Biochemist: This site on a phycobilisome protein from Cyanobacteriota is mostly helical, with greasy side chains lying among charged ones. A binder has to cover the former without stranding the latter away from water, and our starting point is a minibinder of 75 residues.

The target sequence is: MQAELNQLLVKAENRYLQTEELLGFKSYSETLAQRLKIYEFLRDREVVIFQPVADQISVIFPQEKQERLEQVLQQWILILRHSAMAMLLNDSEYLQRRVIDWLSGIVQAHNTQAIDTQVYQLLNTRLNELLSAKAMVFIQPFLEQVKSYLLKP

The starting binder is: MKKSFKDKVLEKIREYRRKNNPWLSEEEIKELLELIVDLDDWADDKVNDHVSVTELLEFIDKIHEFLSRIADKNR

Computed backbone of the complex, before any changes:
Amino acid sequence: MQAELNQLLVKAENRYLQTEELLGFKSYSETLAQRLKIYEFLRDREVVIFQPVADQISVIFPQEKQERLEQVLQQWILILRHSAMAMLLNDSEYLQRRVIDWLSGIVQAHNTQAIDTQVYQLLNTRLNELLSAKAMVFIQPFLEQVKSYLLKP
Amino acid sequence: MKKSFKDKVLEKIREYRRKNNPWLSEEEIKELLELIVDLDDWADDKVNDHVSVTELLEFIDKIHEFLSRIADKNR
Repeated sequence: MQAELNQLLVKAENRYLQTEELLGFKSYSETLAQRLKIYEFLRDREVVIFQPVADQISVIFPQEKQERLEQVLQQWILILRHSAMAMLLNDSEYLQRRVIDWLSGIVQAHNTQAIDTQVYQLLNTRLNELLSAKAMVFIQPFLEQVKSYLLKP
Repeated sequence: MKKSFKDKVLEKIREYRRKNNPWLSEEEIKELLELIVDLDDWADDKVNDHVSVTELLEFIDKIHEFLSRIADKNR
């Protein structure tokens, strides 16, 4: 169960609802609607988001094999998709299980940290260009989670 | 004719939207939106009434089950 939803249910107890409790669930539905709107925006803009990132990393790393850059970008496409889902769910453990636990080993084994760091920075810049500051507040914690666990020195 | 690196990445994005795509489909987004609207409309309608927790749970259980299902998708 979602942590936010679970907190609301624990407070409600098996009785009649107080008006404050009902307004709490209405606030939850409004926030979930906002998360869904941001989620849909990210889904529909995936090419627009990643086009400049792909262009720029090929310039930054001109000596890297094209296949290696493709693989890193493909992984970051998956990272954004799961970060958006974690944001929709408001669930950092989802992101830990689906991305961080298995991808950390791949980054270390393939020694891609320099490329990954640049992709993260370019992606973060691009998302700030496309999203309002208010919308960015919803996704940024999950992107920071990826940064802190995946891109350690 | 070889595809550029950028064209290959864009092809992968399109492929992932069709197969093994963690993005919710249009139908799934619509389903979640309908569940959200149902709760919101119900809460608006009941703000001045005596409402049991049991009624609330009917809406919350649907949202919880949907979110749990999409969280476990592909596991």

Each mutant is built on the best design so far, which I call the template. What kind of evidence do we have?

Structural biologist: All the structures and binding outcomes here are computed, and none is measured.

Biochemist: Does p.Ile13Met leave the binder's affinity intact?

Structural biologist: Yes, predicted affinity is about the same. In the binder's first helix, Ile13 rests against target Glu46, Val47 and Ile77. The longer, more flexible methionine keeps these neighbours and also reaches target Phe50, without evident benefit. The starting design remains the template.

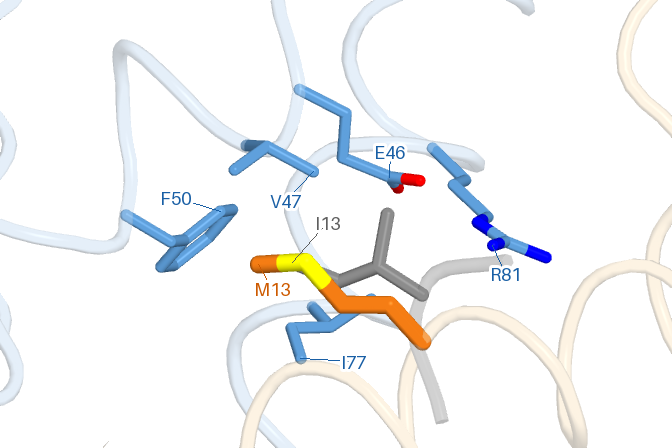
The p.Ile13Met change, with the old side chain in gray, the new one in orange and target Glu46, Val47, Phe50, Ile77 and Arg81 in blue. Each close-up shows one of several predicted models, with close polar atoms joined by dashes; only those that persist from model to model count as bonds in the text.

Biochemist: Does p.Phe5Leu make the binder less effective?

Structural biologist: No, it is predicted to bind better. Phe5, early in the first helix, lies among target Ala54, Ile57, Gln66, Leu69, Glu70 and Leu73, and leucine keeps all but Ile57. Binder Ile13 now reaches target Phe50, although binder Lys8 loses its salt bridge to target Glu70 and binder Tyr16 lets go of target Gln74. The smaller side chain may let the helix settle more comfortably. This mutant becomes the template.

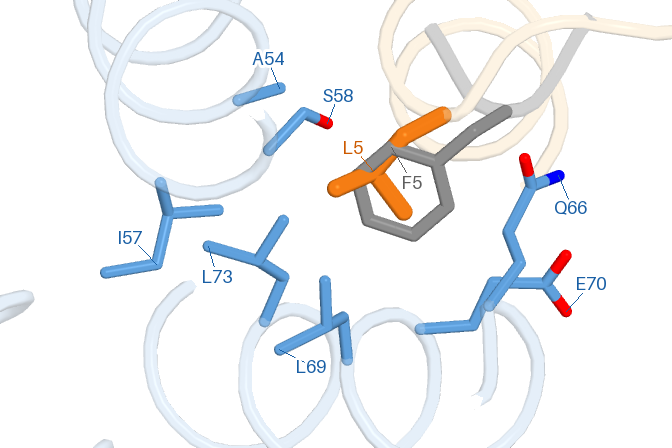
The p.Phe5Leu change among target Ala54, Ile57, Gln66, Leu69, Glu70 and Leu73.

Biochemist: How does p.Asn20Phe stack up against the new template?

Structural biologist: Roughly level in predicted binding, so it is not kept. Asn20, in the loop after the binder's first helix, only grazes target Arg81, and phenylalanine does no more. The ring apparently finds little to cover.

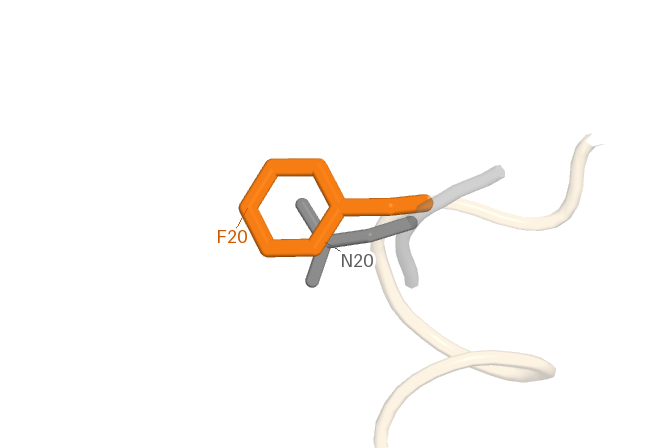
The p.Asn20Phe change, with no target residue near enough to be drawn.

Biochemist: Does affinity survive p.Leu33Glu intact?

Structural biologist: No, predicted affinity drops. Leu33, in the binder's second helix, just brushes target Leu36. Glutamate makes fuller contact there but brings its negative charge close to target Glu40, and that repulsion is a plausible cause. The backbone of binder Leu24 also loses a hydrogen bond to target Arg43.

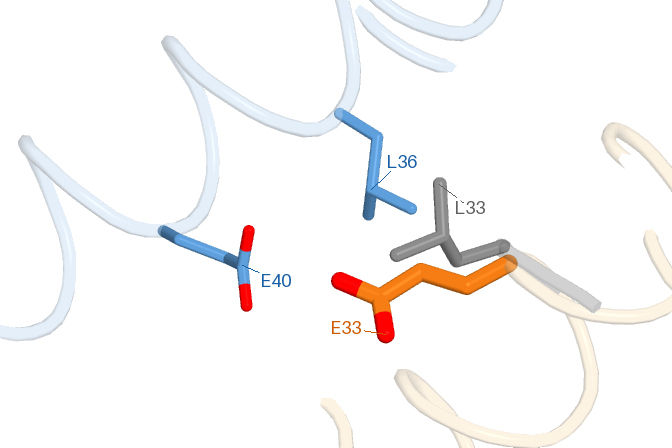
The p.Leu33Glu change beside target Leu36 and Glu40.

Biochemist: Does p.Arg75Ile render the binder less effective?

Structural biologist: No, it is about equally effective in the model, and the template stays. The binder's last residue lies against target Arg98 as either arginine or isoleucine, so its side-chain charge seems to matter little.

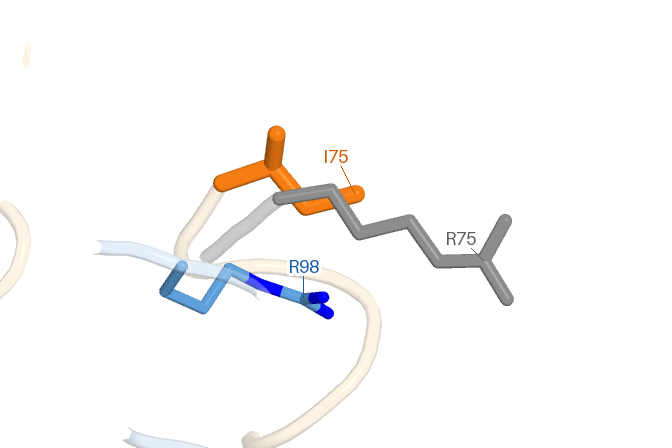
The p.Arg75Ile change next to target Arg98.

Biochemist: Where does p.Arg17Gln stand against the template?

Structural biologist: About level in predicted binding. From the binder's first helix, Arg17 forms a salt bridge with target Glu46, and it both touches target Arg43 and hydrogen-bonds to its backbone. Glutamine gives these up, but it also removes a positive charge near target Arg81, while binder Lys12 gains contact with target Ile77. The losses and gains may cancel. The template keeps arginine.

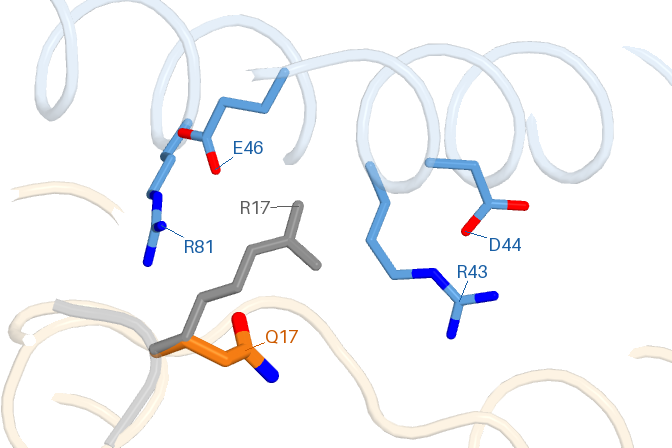
The p.Arg17Gln change with target Arg43, Asp44, Glu46 and Arg81.

Biochemist: Does p.Ile13Phe preserve affinity?

Structural biologist: No, computed affinity falls. The ring still meets target Glu46, Val47 and Ile77, but isoleucine's contact with target Phe50 and its backbone hydrogen bond to target Arg81 are gone. Binder Leu5 also comes away from target Ala54 and Leu73, which suggests that the extra bulk disturbs the seating of the first helix.

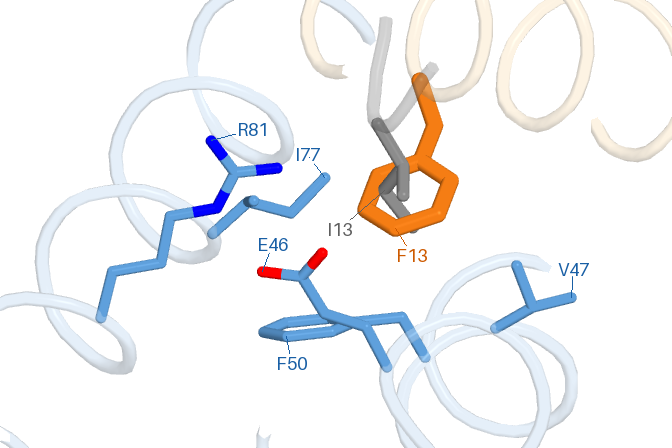
The p.Ile13Phe change among target Glu46, Val47, Phe50, Ile77 and Arg81.

Biochemist: Is the binder less effective with p.His50Lys?

Structural biologist: No, it is expected to bind about as well, and the template is unchanged. His50, in the loop between the binder's second and third helices, leans on target Tyr16. Lysine does likewise, so that contact does not appear to need a ring.

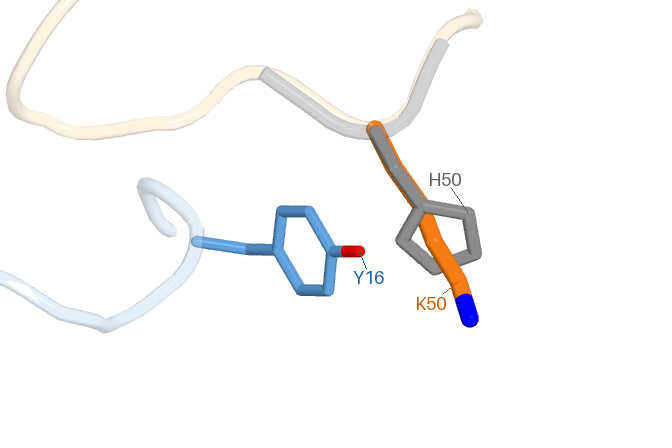
The p.His50Lys change beside target Tyr16.

Biochemist: How does p.Leu39Val compare with the template?

Structural biologist: It falls behind in predicted binding. Leu39, in the binder's second helix, sits against target Ser29, whereas valine touches target Phe25 instead. Binder Asp40 gains a hydrogen bond to target Ser29, but binder Ile70 loses touch with target Leu89. Valine is shorter and branches close to the backbone, so it may both fill the space less well and suit the helix less.

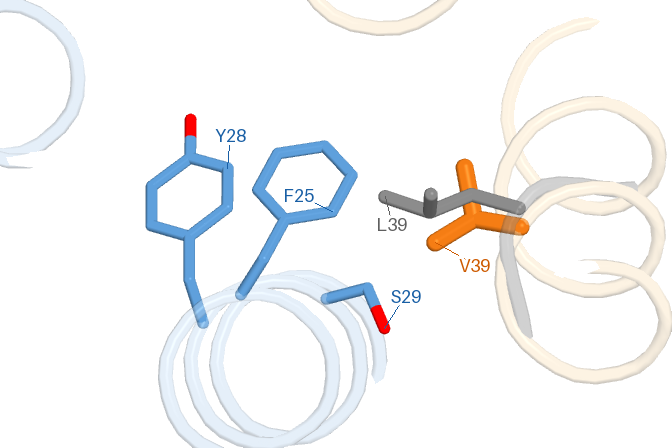
The p.Leu39Val change near target Phe25, Tyr28 and Ser29.

Biochemist: Does p.Lys46Ile leave affinity intact?

Structural biologist: No, modelled affinity drops. Lys46, late in the binder's second helix, hardly reaches target Leu22, while isoleucine settles against both Leu22 and Phe25 of the target. Farther away, binder Ile13 loses target Phe50 and binder Leu24 loses its backbone hydrogen bond to target Arg43. The local gain may come at the expense of the overall fit, though the contacts do not establish that.

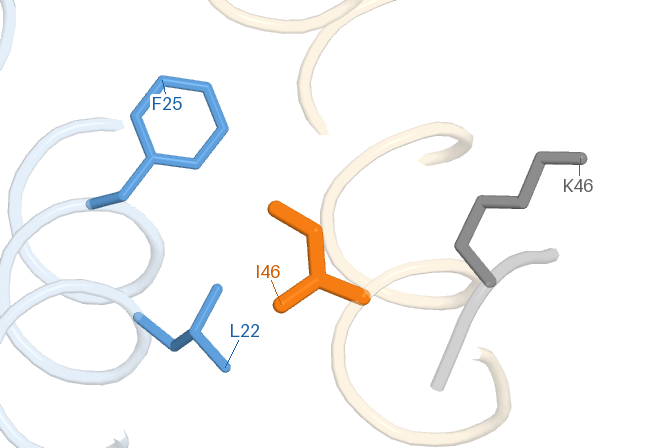
The p.Lys46Ile change near target Leu22 and Phe25, with the old binder laid onto the new pose.

Biochemist: Does p.Arg75Trp weaken binding?

Structural biologist: No, predicted binding is much the same. Tryptophan rests on target Arg98 as arginine does, and the backbone of binder Pro22 picks up a hydrogen bond to target Tyr39. A large ring at the binder's end offers no clear advantage and is not carried forward.

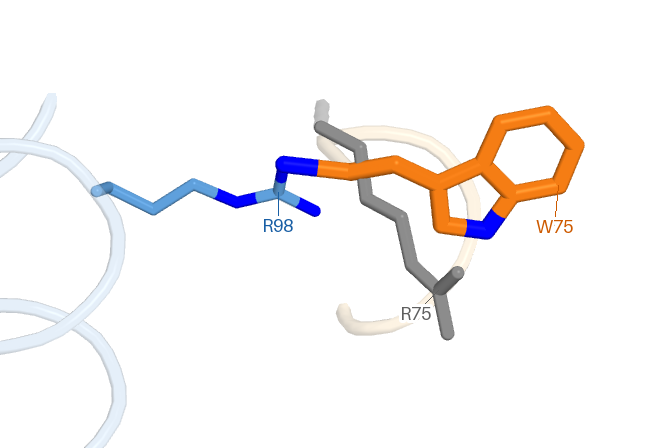
The p.Arg75Trp change next to target Arg98.

Biochemist: How does p.Ile13Met stack up now that the template carries Leu5?

Structural biologist: Behind it, according to the prediction. Methionine keeps target Glu46, Val47, Phe50 and Ile77 but loses the backbone hydrogen bond to target Arg81, and binder Lys6 loses its salt bridge to target Asp55. Isoleucine already reaches Phe50 in this template, so methionine may have nothing left to offer. A change that is neutral in one background can be costly in another.

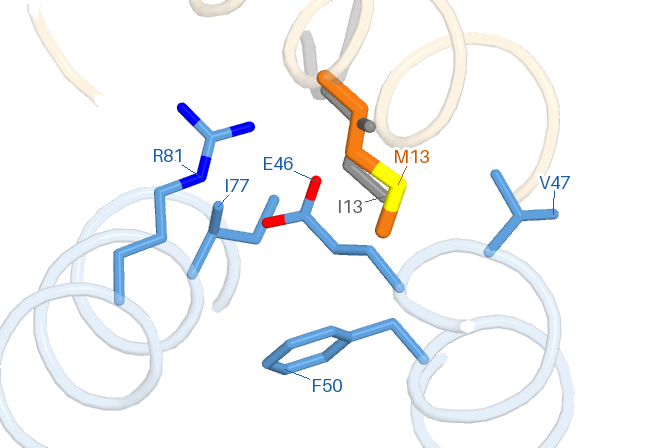
The p.Ile13Met change on the Leu5 template, with target Glu46, Val47, Phe50, Ile77 and Arg81.

Biochemist: Is affinity intact after p.Leu57Phe?

Structural biologist: Yes, computed affinity holds, and the template stays. Either side chain touches target Leu9 from the binder's third helix. Binder Ile13 loses target Phe50 here too, so that loss alone is a poor explanation for the setbacks in other mutants.

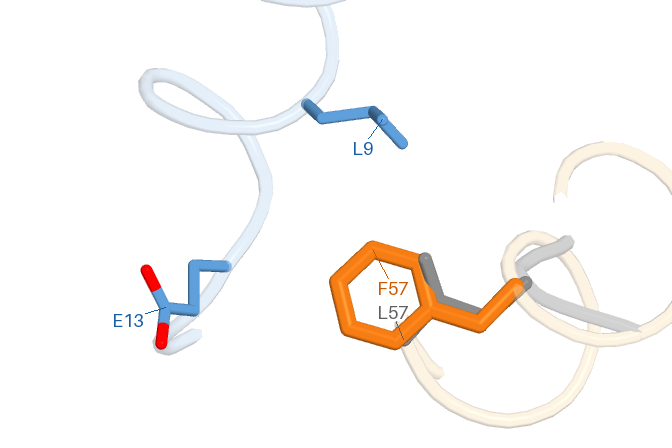
The p.Leu57Phe change beside target Leu9 and Glu13.

Biochemist: Does p.Trp23Tyr render the binder less effective?

Structural biologist: Yes, it is predicted to be far less effective. From the loop after the binder's first helix, Trp23 nestles among target Tyr39, Leu42, Arg43, Glu46, Arg81 and Ala84, and hydrogen-bonds to Glu46. Tyrosine keeps a hydrogen bond to that glutamate but no longer reaches Leu42 or Ala84. I infer that the larger indole fills a nonpolar recess that a single ring leaves partly empty.

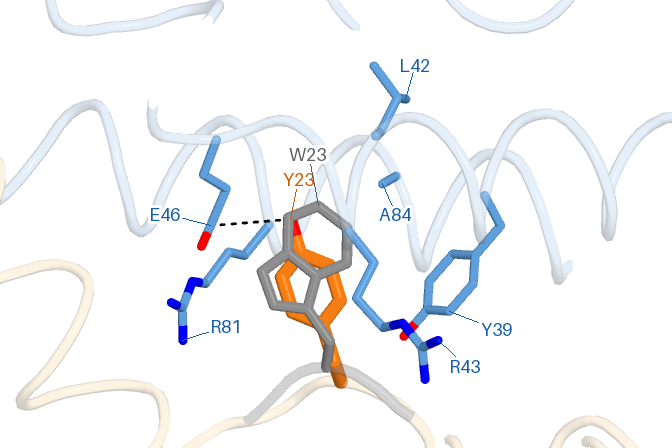
The p.Trp23Tyr change among target Tyr39, Leu42, Arg43, Glu46, Arg81 and Ala84.

Biochemist: How does p.Lys8Arg fare against the template?

Structural biologist: It trails in predicted binding. Lys8, in the binder's first helix, lies against target Glu70. Arginine keeps that contact and adds a salt bridge, while binder Leu10 gains contact with target Gln51. These look like gains, so the contacts do not explain the result.

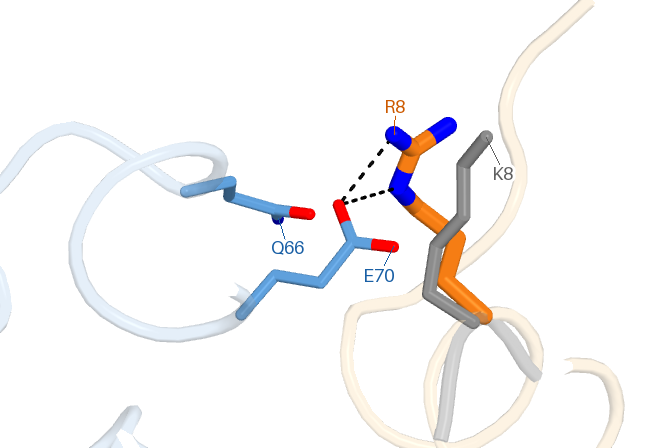
The p.Lys8Arg change near target Gln66 and Glu70.

Biochemist: Does p.Val51Trp leave affinity intact?

Structural biologist: No, affinity is expected to drop. Val51, in the loop before the binder's third helix, holds target Leu17 through both a backbone-to-backbone hydrogen bond and side-chain packing. Tryptophan retains the bond but loses the packing, perhaps because it is too large to tuck in where valine does.

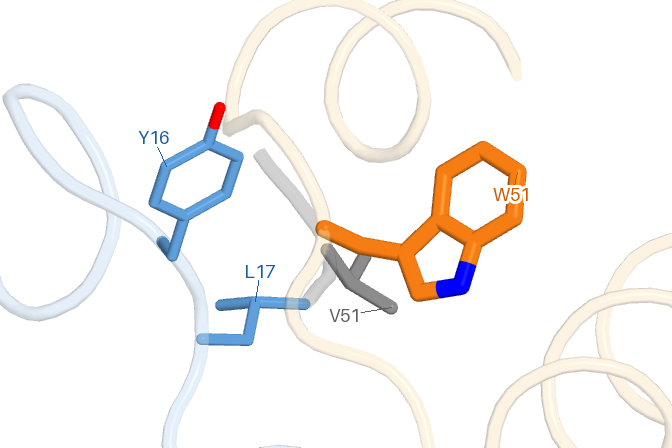
The p.Val51Trp change beside target Tyr16 and Leu17.

Biochemist: Does p.Leu39Phe make the binder less effective?

Structural biologist: No, the model finds it more effective. Where leucine meets only target Ser29, phenylalanine spans target Phe25, Lys26 and Ser29. Binder Asp40 trades its salt bridge with target Lys26 for a hydrogen bond to Ser29 and no longer sits near the like charge of target Glu30. The valine mutant also has that hydrogen bond and touches Phe25, so the ring's broader coverage is the likelier explanation. This mutant becomes the template.

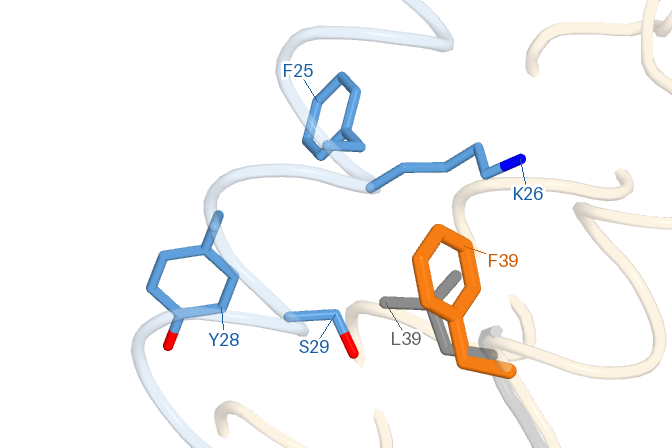
The p.Leu39Phe change with target Phe25, Lys26, Tyr28 and Ser29.

Biochemist: How does p.His50Glu compare with that template?

Structural biologist: Roughly level in predicted binding, so histidine stays. Glutamate lies against target Tyr16 just as histidine does. Taken with the lysine mutant, this suggests that the position tolerates either charge.

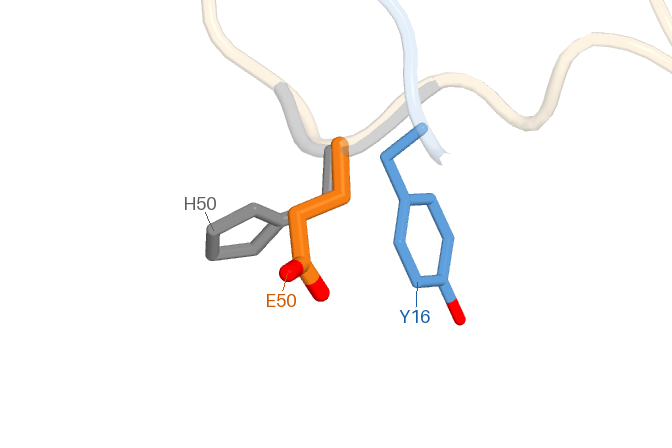
The p.His50Glu change beside target Tyr16.

Biochemist: Does p.Ala71Gly preserve affinity?

Structural biologist: Yes, predicted affinity is about the same, and the template keeps alanine. Near the end of the binder's third helix, Ala71 touches target Leu89 and Tyr94. Glycine loses these contacts but retains the backbone hydrogen bond to target Arg98, so the methyl group seems to contribute little.

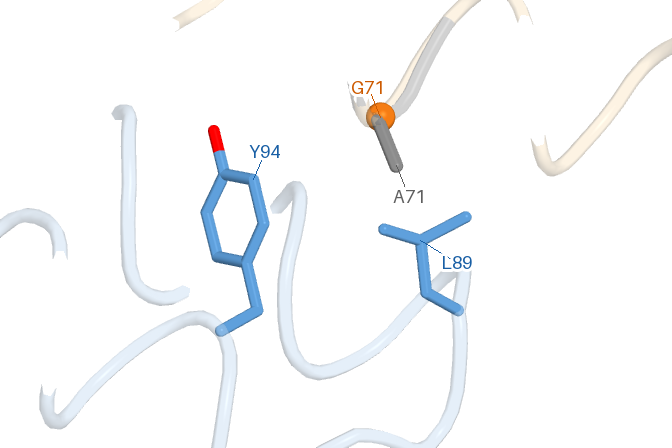
The p.Ala71Gly change near target Leu89 and Tyr94.

Biochemist: Which design comes out best overall?

Structural biologist: The one carrying p.Phe5Leu+p.Leu39Phe. It is predicted to bind far better than the starting design, and its interface is modelled with confidence.

Its sequence is: MKKSLKDKVLEKIREYRRKNNPWLSEEEIKELLELIVDFDDWADDKVNDHVSVTELLEFIDKIHEFLSRIADKNR

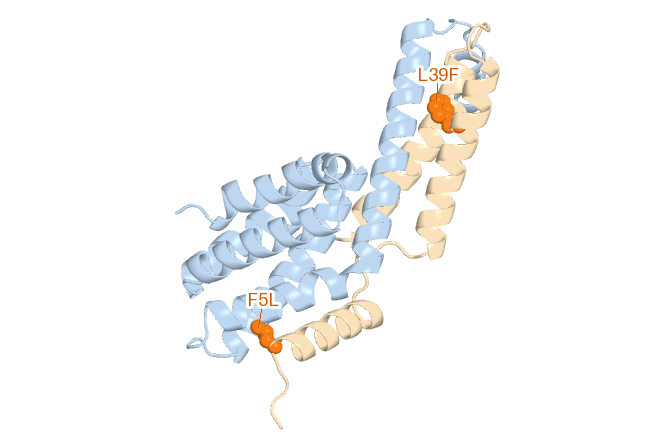
The whole final complex, with the target in pale blue, the binder in pale orange and the changed side chains, Leu5 and Phe39, as orange spheres.

Biochemist: What does this target want from a binder, then?

Structural biologist: The predictions favor nonpolar side chains sized to their sites. The strongest case is binder Trp23, which reaches target Leu42 and Ala84 while hydrogen-bonding to target Glu46. The binder's first helix does best with leucine at 5, against target Leu69 and Leu73, and isoleucine at 13, against target Val47 and Ile77. Binder position 39 favors an aromatic ring across target Phe25, Lys26 and Ser29, while position 51 favors compact valine against target Leu17. Binder positions 17, 20, 50, 57, 71 and 75 tolerate the changes tried without clear gain.

The predictions argue against shrinking binder residues 23 or 39, putting phenylalanine or methionine at 13 or tryptophan at 51, and placing an acid at 33 beside target Glu40. They also favor keeping the binder's lysines at 8 and 46, where an added salt bridge or extra nonpolar contact comes with weaker modelled binding.